The target is a winged helix-turn-helix transcriptional regulator from a Clostridiales bacterium, possibly one domain of it: MDNQMLRKASRMLKTMADPTRLRILLVLGEGEISVKELCEQLGMEQSAISHQLSVLRRERLVTSRRQGRNSLYAPCDHHIYTLIDQVREHVEEL
The starting binder is an antibody Fv, heavy-chain variable domain first, then light-chain: VH: EVQLLESGGGLVQPGGSLRLSCAASGFTISSYAMSWVRQAPGKGLEWVSAIRAVTGYTYYADSVKGRFTISRDNSKNTLYLQMNSLRAEDTAVYYCAKSSLGFAYWGQGTLVTVSS VL: DIQMTQSPSSLSASVGDRVTITCRASQSVLDWLNWYQQKPGKAPKLLIYAASNLQSGVPSRFSGSGSGTDFTLTISSLQPEDFATYYCQQVLRSSSITFGQGTKVEIK

Backbone model:
């Protein structure tokens, strides 16, 4: 792994390390969800959730699609889900 | 090792109620999403209900909304399905499963028969 | 709901045959598609998750491919223990998980 790849990996991991963004990623790993539902289920304001989702999307950790008036979010692919799942399992073993 | 054990199935009349239990071992039930999946005799698999790990929100198939309630008791590490207003079409083997990207862990199933 | 349609509904094949089962989603499920094997009287067994990832302990003769709406399960060389019914499943939305109707594989 060259230095450019290390910097990309480090930036991705730093973005994921935030407790709020990690909580969002855990919810998305259980299935696609709208911004409205995410706000409701996490007890957070829409502006805060939308900000966090934009940070995650910029780093290619989540993807979105439109369904009617809703923006639906999911992990970008199964690699992100698997990584978060492994972290959860490791932490539960501590 | 992860194990799931369903119980509470049996024969019940239409309009009756039944509560299924799914005892989990080898993992903390509240840390993972859980689902109920049923299979009518000679038929395919039908997802019934799920509960999210992080938020605890519940979801139901349209065929059971308003009649079935999924819940969990974290102190007993047990998942439940309360089934009310039962109908003949609810006759099936009911499985609980640890929900994830793939459902890798299932119980052995418990039979519910709804018949006059 | 996202409807999952499998083809064929059943098939007969000989030991050693290459078997292909398809699954079509009524709208994109990205790669959130699983395959299961089920034998009579048993719970389903996960074979493939996320369209193409082989579950631990599953023989390498099983493989999955596809994304979006069209998915394929392949058994490269059918074995006697592969007599079963196979299901696809989408898990894109927590609110509406759906299975295909199943494909019964019979050994000639």
């Amino acid at each position: 792994m060259d230095n450019q790849m290390l910097r990309k990996a480090s930036r991705m991991l730093k973005t994921m390390a935030d407790p709020t963004r990690l909580r969002i990623l855990l919810v998305l790993g259980e299935g696609e969800i709208s911004v409205k539902e995410l706000c409701e289920q996490l007890g957070m304001e829409q502006s805060a959730i939308s900000h966090q989702l934009s940070v995650l999307r910029r780093e290619r950790l989540v993807t979105s699609r439109r369904q009617g008036r809703n923006s639906l979010y999911a992990p970008c692919d199964h690699h992100i889900y698997t990584l978060i799942d492994q972290v959860r399992e490791h932490v539960e073993e501590l | 090792e992860v194990q799931l054990l369903e119980s509470g199935g049996g024969l019940v009349q239409p309009g009756g109620s039944l509560r299924l239990s799914c005892a989990a071992s080898g993992f903390t039930i509240s840390s993972y999403a859980m689902s109920w999946v049923r299979q009518a005799p000679g038929k395919g698999l039908e997802w019934v209900s799920a509960i999210r790990a992080v938020t605890g929100y519940t979801y139901y198939a349209d065929s059971v909304k308003g009649r079935f309630t999924i819940s969990r008791d974290n102190s007993k590490n047990t998942l439940y399905l309360q089934m009310n207003s039962l109908r003949a079409e609810d006759t099936a083997v009911y499985y609980c499963a640890k929900s994830s990207l793939g459902f890798a862990y299932w119980g052995q199933g418990t039979l519910v028969t709804v018949s006059s | 709901d996202i409807q999952m349609t499998q083809s064929p509904s059943s098939l007969s094949a000989s030991v050693g045959d290459r078997v292909t089962i398809t699954c079509r989603a009524s709208q994109s499920v990205l790669d959130w598609l699983n395959w299961y094997q089920q034998k009579p009287g048993k719970a389903p067994k996960l074979l493939i998750y996320a369209a193409s990832n082989l579950q631990s302990g599953v023989p390498s003769r099983f493989s999955g491919s596809g994304s979006g709406t069209d998915f394929t399960l392949t058994i490269s060389s059918l074995q006697p223990e592969d007599f079963a019914t196979y299901y696809c499943q989408q898990v894109l939305r927590s609110s509406s998980i759906t299975f295909g109707q199943g494909t019964k594989v019979e050994i000639k």

Proteins of this family typically bind DNA. Residues are numbered sequentially along each chain shown, and binder residues are always marked heavy-chain or light-chain. Everything here about structure and binding comes from computation; none of it has been measured in a laboratory.

The site combines helix surfaces, a loop and neighbouring strands, and it is rich in acids. The heavy-chain covers the target's Glu30 and Gln41: Arg52 forms a salt bridge with Glu30, while Thr55 and Tyr59 hydrogen-bond to Gln41. Heavy-chain Val54 sits on Leu26 and Val27, Tyr32 on Arg88, and Leu101 on Tyr81. The light-chain covers the loop: Trp32 lies against Gly29, Gly31 and Pro75, Ala50 against His78, and Leu92 and Arg93 meet Glu32. Each candidate below is compared with the reference, the best design so far.

Heavy-chain Ser100, in CDR-H3, only grazes the target's Tyr81. Is heavy-chain p.Ser100Ala bad news for predicted binding? No, the news is neutral, and the reference stays. Ala100 grazes Tyr81 just as lightly, so the lost hydroxyl probably had little to do here.

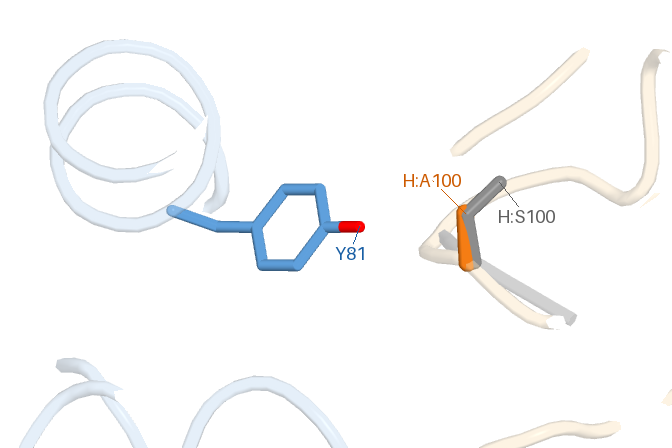
Close-up of heavy-chain p.Ser100Ala near the target's Tyr81, with the old side chain gray, the new one orange and the target blue. The close-ups each come from a single predicted structure, whose polar contacts are dashed; some don't hold up in repeat predictions, and the text doesn't count them.

Heavy-chain Tyr32 rests on the target's Arg88, and heavy-chain Tyr57 on Gln41. How does the heavy-chain p.Tyr32Asp + p.Tyr57Glu candidate fare against the reference? It is predicted to fare worse, and is not carried forward. Asp32 gains a salt bridge with Arg88 but sits near Asp85, while Glu57 still touches Gln41. Repulsion between acids may cost more than the new bridge earns, though the two changes are not separated.

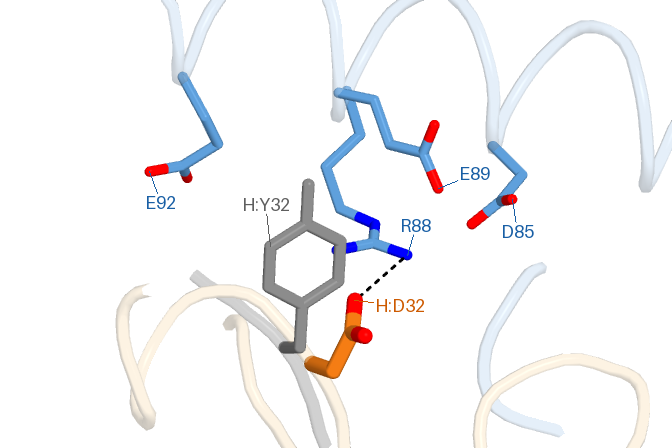
Close-up of heavy-chain p.Tyr32Asp with the target's Asp85, Arg88, Glu89 and Glu92.

Heavy-chain Thr28 brushes the target's Glu92, Ala33 lies on Glu30, and Val54 covers Leu26 and Val27. Would heavy-chain p.Thr28Val + p.Ala33Asp + p.Val54Thr be a stronger or a weaker candidate? Much weaker, the prediction says, so the reference holds. The model no longer places the binder reliably, so there are no new contacts to read. One suspect is Asp33, which would put an acid beside Glu30, but the three changes came together.

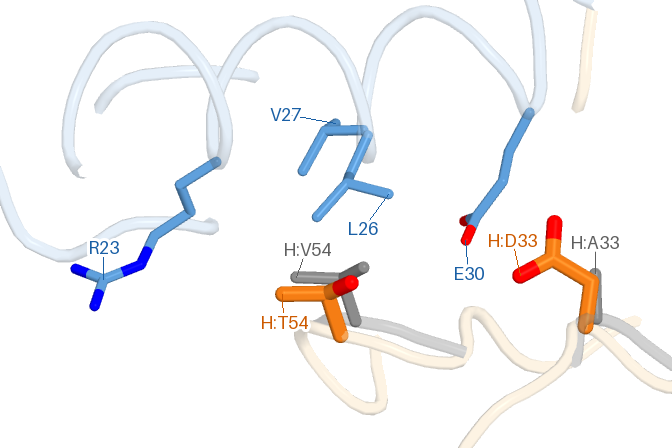
Close-up of heavy-chain p.Val54Thr and p.Ala33Asp with the target's Arg23, Leu26, Val27 and Glu30.

Heavy-chain Val54 covers the target's Leu26 and Val27, and light-chain Ala50 touches His78. Is heavy-chain p.Val54Leu + light-chain p.Ala50Val bad news for predicted binding? No, it is about even, and the reference is unchanged. Leu54 shifts to Arg23, Val50 stays on His78, and light-chain Trp32 trades Gly31 and Pro75 for Tyr81. Both changes swap one greasy side chain for a slightly larger one, which the site seems to absorb.

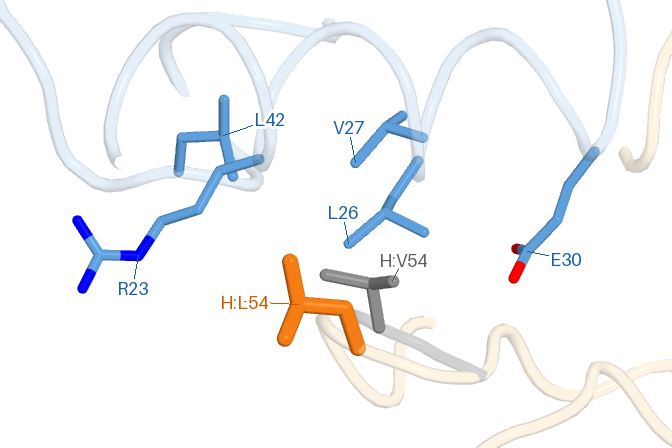
Close-up of heavy-chain p.Val54Leu with the target's Arg23, Leu26, Val27, Glu30 and Leu42.

Heavy-chain Thr55 hydrogen-bonds to the target's Gln41 and packs against it, Tyr57 also packs there, and light-chain Leu30 has no steady contact. How does heavy-chain p.Thr55Ile + p.Tyr57Arg + light-chain p.Leu30Asn compare with the reference? It is predicted to do far worse, and is dropped. Again the binder has no dependable predicted placement. Ile55 cannot offer Gln41 a side-chain hydrogen bond, which may contribute, but the blame cannot be divided.

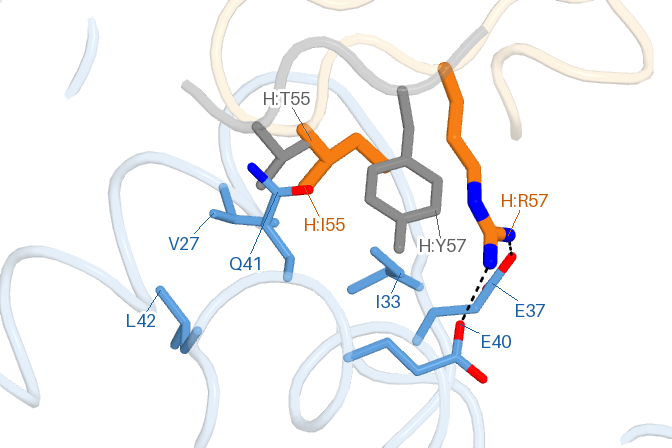
Close-up of heavy-chain p.Thr55Ile and p.Tyr57Arg with the target's Val27, Ile33, Glu37, Glu40, Gln41 and Leu42.

In the light-chain, Gln27 skims the target's Gln67, Trp32 packs on Gly29, Gly31 and Pro75, and Leu92 pairs backbone to backbone with Glu32. Would light-chain p.Gln27Glu + p.Trp32Tyr + p.Leu92Val be stronger or weaker? Neither; it is predicted to be equivalent, and the reference remains. Glu27 hydrogen-bonds to Gln67, Tyr32 hydrogen-bonds to the backbone of Pro75 and packs on Tyr81, and Val92 keeps its predecessor's contacts. Tyr32 is still a large aromatic, which may be why the swap is tolerated.

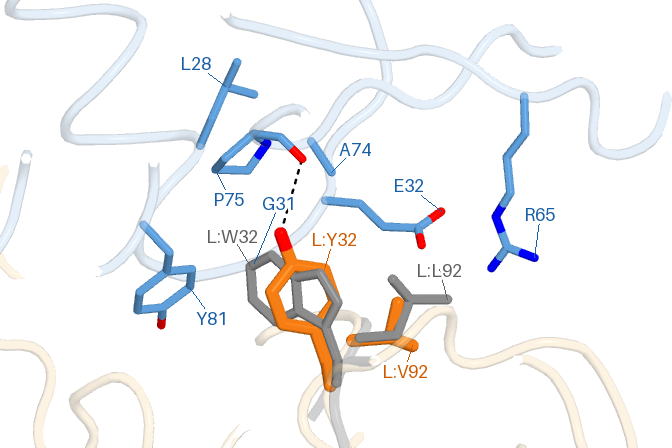
Close-up of light-chain p.Trp32Tyr and p.Leu92Val with the target's Leu28, Gly31, Glu32, Arg65, Ala74, Pro75 and Tyr81.

Heavy-chain Thr55 comes up again, this time alone, with its hydrogen bond and packing on the target's Gln41. Is heavy-chain p.Thr55Gly bad news for predicted binding? Yes, binding suffers, and Thr55 is kept. Gly55 has no steady contact with the target. With no side chain, it can replace neither the hydrogen bond nor the packing, which probably accounts for the loss.

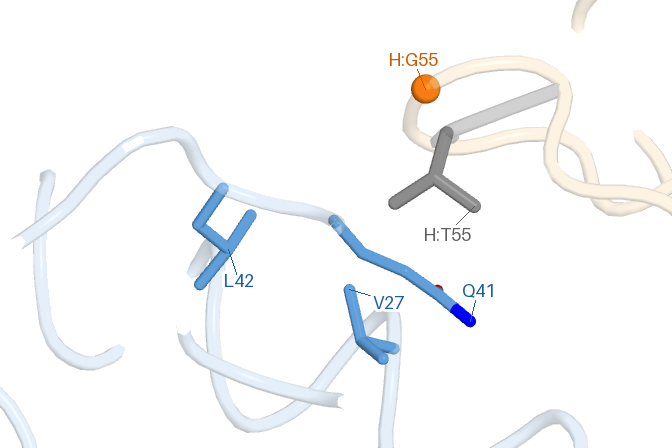
Close-up of heavy-chain p.Thr55Gly with the target's Val27, Gln41 and Leu42.

Heavy-chain Ser31 brushes the target's Arg88 and Glu92, Ala33 lies on Glu30, and light-chain Leu30 has no steady contact. How does heavy-chain p.Ser31Thr + p.Ala33Ser + light-chain p.Leu30Lys fare? About equally, by prediction, so nothing is carried forward. The two heavy-chain residues keep their contacts, and Lys30 gains a salt bridge with Glu32. That bridge brings no visible gain in this combination, perhaps because it lies at an exposed edge; the contacts do not settle it.

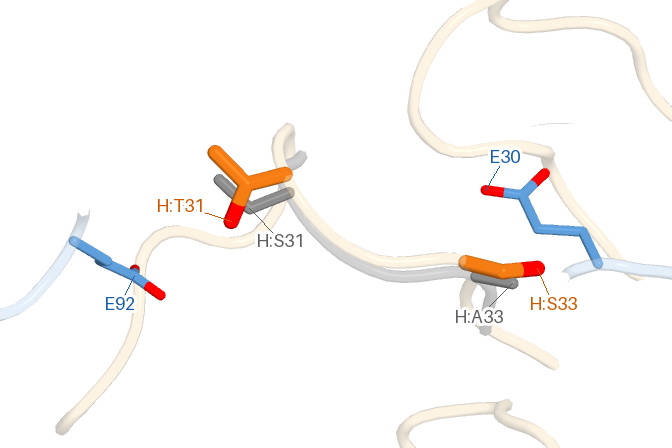
Close-up of heavy-chain p.Ser31Thr and p.Ala33Ser with the target's Glu30 and Glu92.

Heavy-chain Leu101, in CDR-H3, packs on the target's Tyr81 and hydrogen-bonds to it through its backbone. Would heavy-chain p.Leu101Pro be a stronger or a weaker candidate? Stronger, the prediction says, and it becomes the new reference. Pro101 still packs on Tyr81 but gives up the hydrogen bond, so the contacts alone do not explain the gain. Proline's stiffness may help hold the loop in a suitable shape.

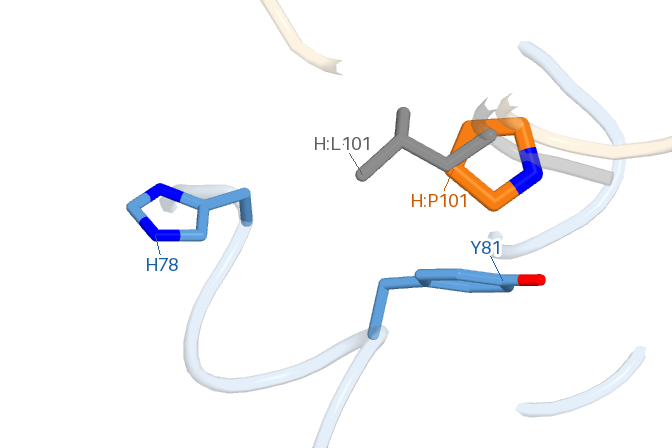
Close-up of heavy-chain p.Leu101Pro with the target's His78 and Tyr81.

Heavy-chain Arg52 has a salt bridge with the target's Glu30 and hydrogen bonds to Gln41 and the backbone of Val27. Light-chain Leu92 pairs with Glu32, and Ser94 hydrogen-bonds to the backbone of Glu30. Is heavy-chain p.Arg52Phe + light-chain p.Leu92Tyr + p.Ser94Gly bad news for predicted binding? Yes, it is worse, and the reference stands. Phe52 only packs on Glu30, while Tyr92 and Gly94 both keep hydrogen bonds. Losing the positive charge opposite Glu30 is the likeliest cost, though this candidate alone cannot prove it.

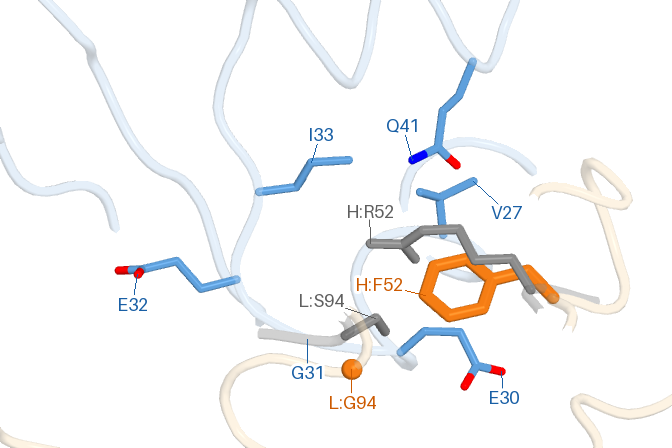
Close-up of heavy-chain p.Arg52Phe and light-chain p.Ser94Gly with the target's Val27, Glu30, Gly31, Glu32, Ile33 and Gln41.

Heavy-chain Pro101 packs on the target's Tyr81, light-chain Trp32 on Gly29, Gly31 and Pro75, and light-chain Ser94 bonds to the backbone of Glu30. How does heavy-chain p.Pro101Ile + light-chain p.Trp32Val + p.Ser94Tyr compare with the reference? It is predicted to fare worse, and is set aside. Ile101 still packs on Tyr81, Val32 merely skims Tyr81, and Tyr94 packs on Glu30. Val32 is too small to cover what Trp32 covered, a plausible part of the loss, but the changes are not isolated.

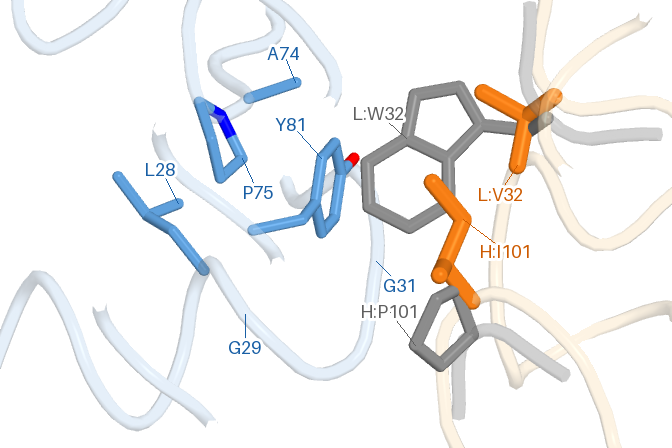
Close-up of light-chain p.Trp32Val and heavy-chain p.Pro101Ile with the target's Leu28, Gly29, Gly31, Ala74, Pro75 and Tyr81.

Heavy-chain Ala53 hydrogen-bonds to the target's Glu30 through its backbone, and light-chain Ser94 reaches the backbone of the same residue. Would heavy-chain p.Ala53Ser + light-chain p.Ser94Arg be stronger or weaker? Stronger, it is predicted, and both changes enter the reference. Ser53 keeps the backbone bond and adds another to Glu30; Arg94 retains the bond Ser94 had. A hydroxyl beside an acid is a natural fit, but the pair shares the credit.

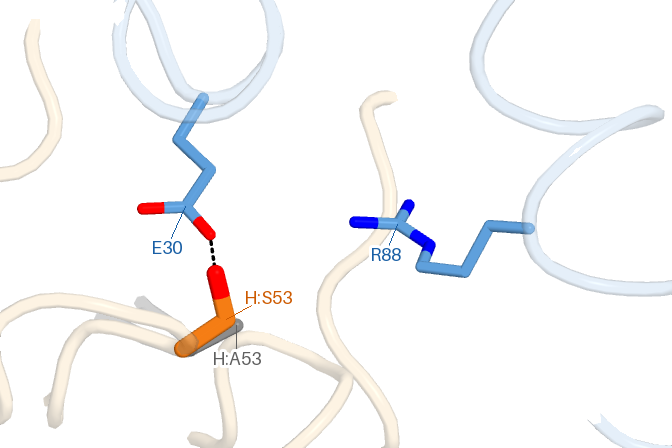
Close-up of heavy-chain p.Ala53Ser with the target's Glu30 and Arg88.

Light-chain Arg94 now hydrogen-bonds to the backbone of the target's Glu30. Is light-chain p.Arg94Tyr bad news for predicted binding? Yes, binding drops, and Arg94 stays. Tyr94 packs on Glu30 without the hydrogen bond, and several light-chain contacts with His78 disappear. A bulky aromatic ring may simply suit this spot beside an acid poorly.

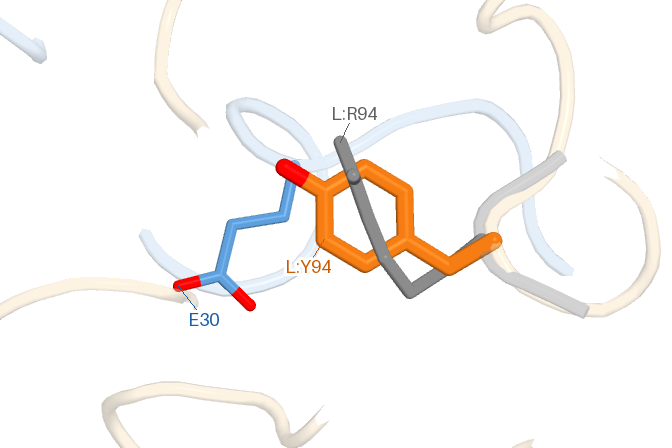
Close-up of light-chain p.Arg94Tyr with the target's Glu30.

Light-chain Trp32 packs on the target's Gly31, Pro75 and His78. How does the light-chain p.Trp32Gln candidate fare against the reference? Far worse, according to the prediction, so Trp32 is retained. Gln32 packs only on Tyr81, and heavy-chain Arg52 also loses its salt bridge with Glu30. The smaller, polar side chain probably cannot replace the broad aromatic surface.

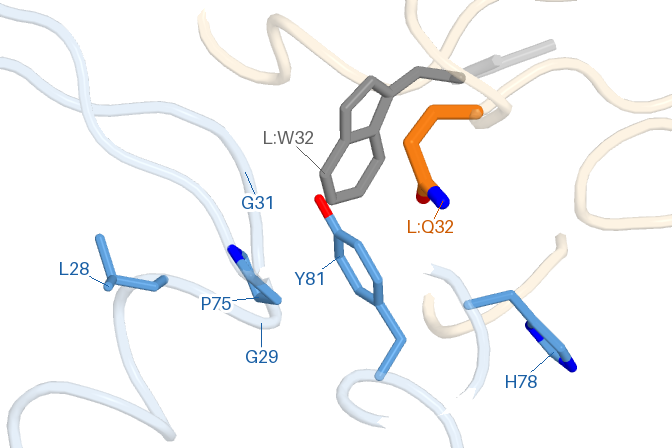
Close-up of light-chain p.Trp32Gln with the target's Leu28, Gly29, Gly31, Pro75, His78 and Tyr81.

Light-chain Asp31 hydrogen-bonds to the target's His78. Would light-chain p.Asp31Thr be a stronger or a weaker candidate? Neither; the two are predicted to be equivalent, and the reference does not move. Thr31 has no steady contact, and Trp32 lets go of His78. The hydrogen bond from Asp31 therefore seems dispensable.

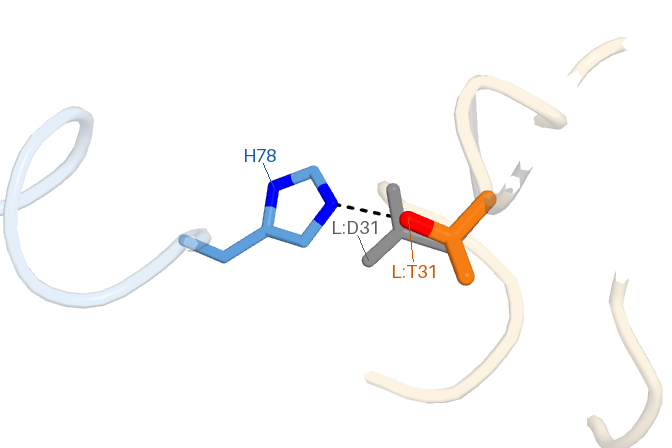
Close-up of light-chain p.Asp31Thr with the target's His78.

Light-chain Arg94 is tested again, with its hydrogen bond to the backbone of the target's Glu30. Is light-chain p.Arg94Ala bad news for predicted binding? No, it is neutral, and Arg94 remains for now. Ala94 only grazes Glu30, while light-chain Asn53 gains a hydrogen bond to His78. A long, charged side chain is apparently not needed here.

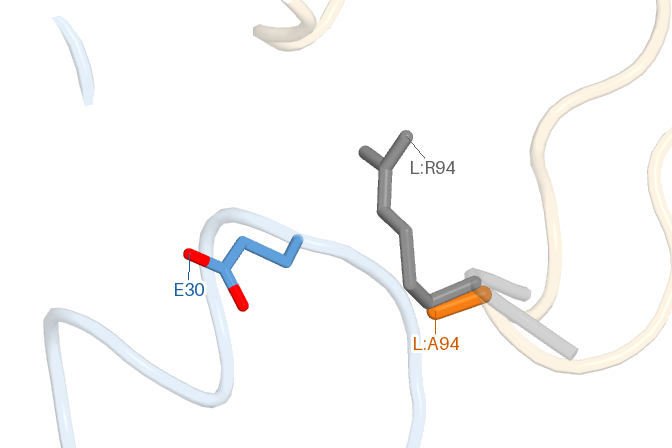
Close-up of light-chain p.Arg94Ala with the target's Glu30.

Light-chain Leu30 skims the target's Glu32 and Arg65, Leu92 pairs with Glu32, and Arg94 bonds to the backbone of Glu30. How does light-chain p.Leu30Arg + p.Leu92Ile + p.Arg94Ala compare with the reference? It is predicted to fare better, and all three changes are carried forward. Arg30 forms a salt bridge with Glu32, Ile92 keeps the old contacts, and Ala94 grazes Glu30. Since p.Arg94Ala alone was neutral, the gain probably involves Arg30, Ile92 or both; opposite charges at Glu32 are one plausible source.

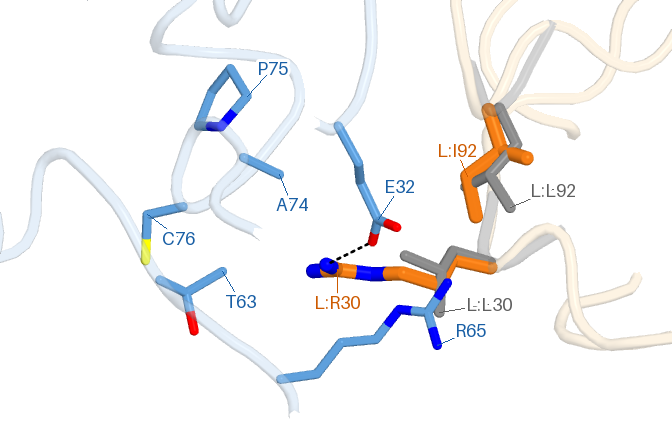
Close-up of light-chain p.Leu92Ile and p.Leu30Arg with the target's Glu32, Thr63, Arg65, Ala74, Pro75 and Cys76.

Heavy-chain Arg52 returns by itself, with its salt bridge to the target's Glu30 and hydrogen bonds to Gln41 and the backbone of Val27. Would heavy-chain p.Arg52Phe be a stronger or a weaker candidate? Much weaker, the prediction says, and Arg52 stays. Phe52 packs on Val27 and Glu30 but makes none of the polar contacts. An uncharged ring probably cannot repay the lost salt bridge and hydrogen bonds.

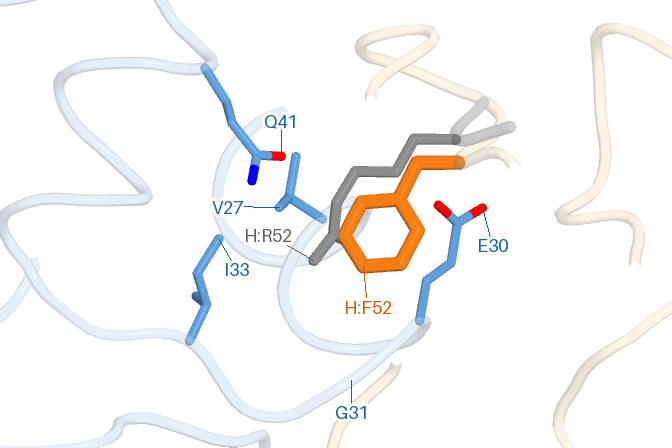
Close-up of heavy-chain p.Arg52Phe with the target's Val27, Glu30, Gly31, Ile33 and Gln41.

The best design overall is therefore the reference that carries heavy-chain p.Ala53Ser + p.Leu101Pro and light-chain p.Leu30Arg + p.Leu92Ile + p.Ser94Ala. It is predicted to bind far better than the start: VH: EVQLLESGGGLVQPGGSLRLSCAASGFTISSYAMSWVRQAPGKGLEWVSAIRSVTGYTYYADSVKGRFTISRDNSKNTLYLQMNSLRAEDTAVYYCAKSSPGFAYWGQGTLVTVSS VL: DIQMTQSPSSLSASVGDRVTITCRASQSVRDWLNWYQQKPGKAPKLLIYAASNLQSGVPSRFSGSGSGTDFTLTISSLQPEDFATYYCQQVIRASSITFGQGTKVEIK

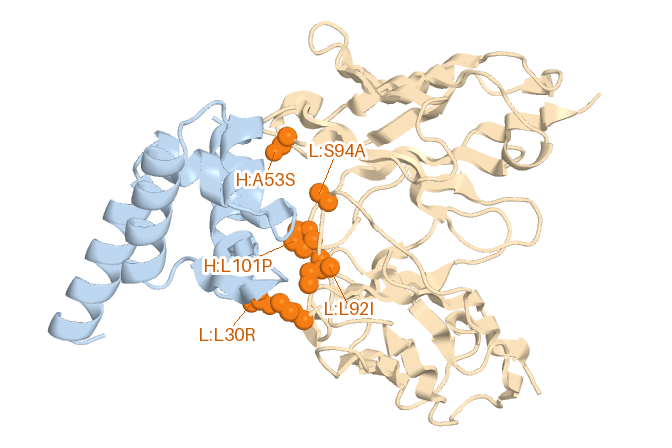
The whole final complex, with the target pale blue, the binder pale orange and the side chains that differ from the start shown as orange spheres.

What, then, does this target want from a binder? The predictions favor a positive charge at heavy-chain 52, facing Glu30, and a small polar side chain at heavy-chain 55, beside Gln41: phenylalanine at 52 and glycine at 55 each do harm alone. They favor a large aromatic at light-chain 32, where glutamine fails badly and tyrosine appears acceptable within a group. Proline at heavy-chain 101 beats leucine on its own. Serine at heavy-chain 53 and arginine at light-chain 30, near Glu30 and Glu32, look helpful, but each arrived with other changes. Light-chain 92 accepts leucine, isoleucine or valine. Light-chain 94 does well with arginine or alanine, and tyrosine there is best avoided. New acids at heavy-chain 32, 33 or 57 appear only in weaker candidates, so they are a reasonable thing to avoid on this acidic surface, though none was tested alone.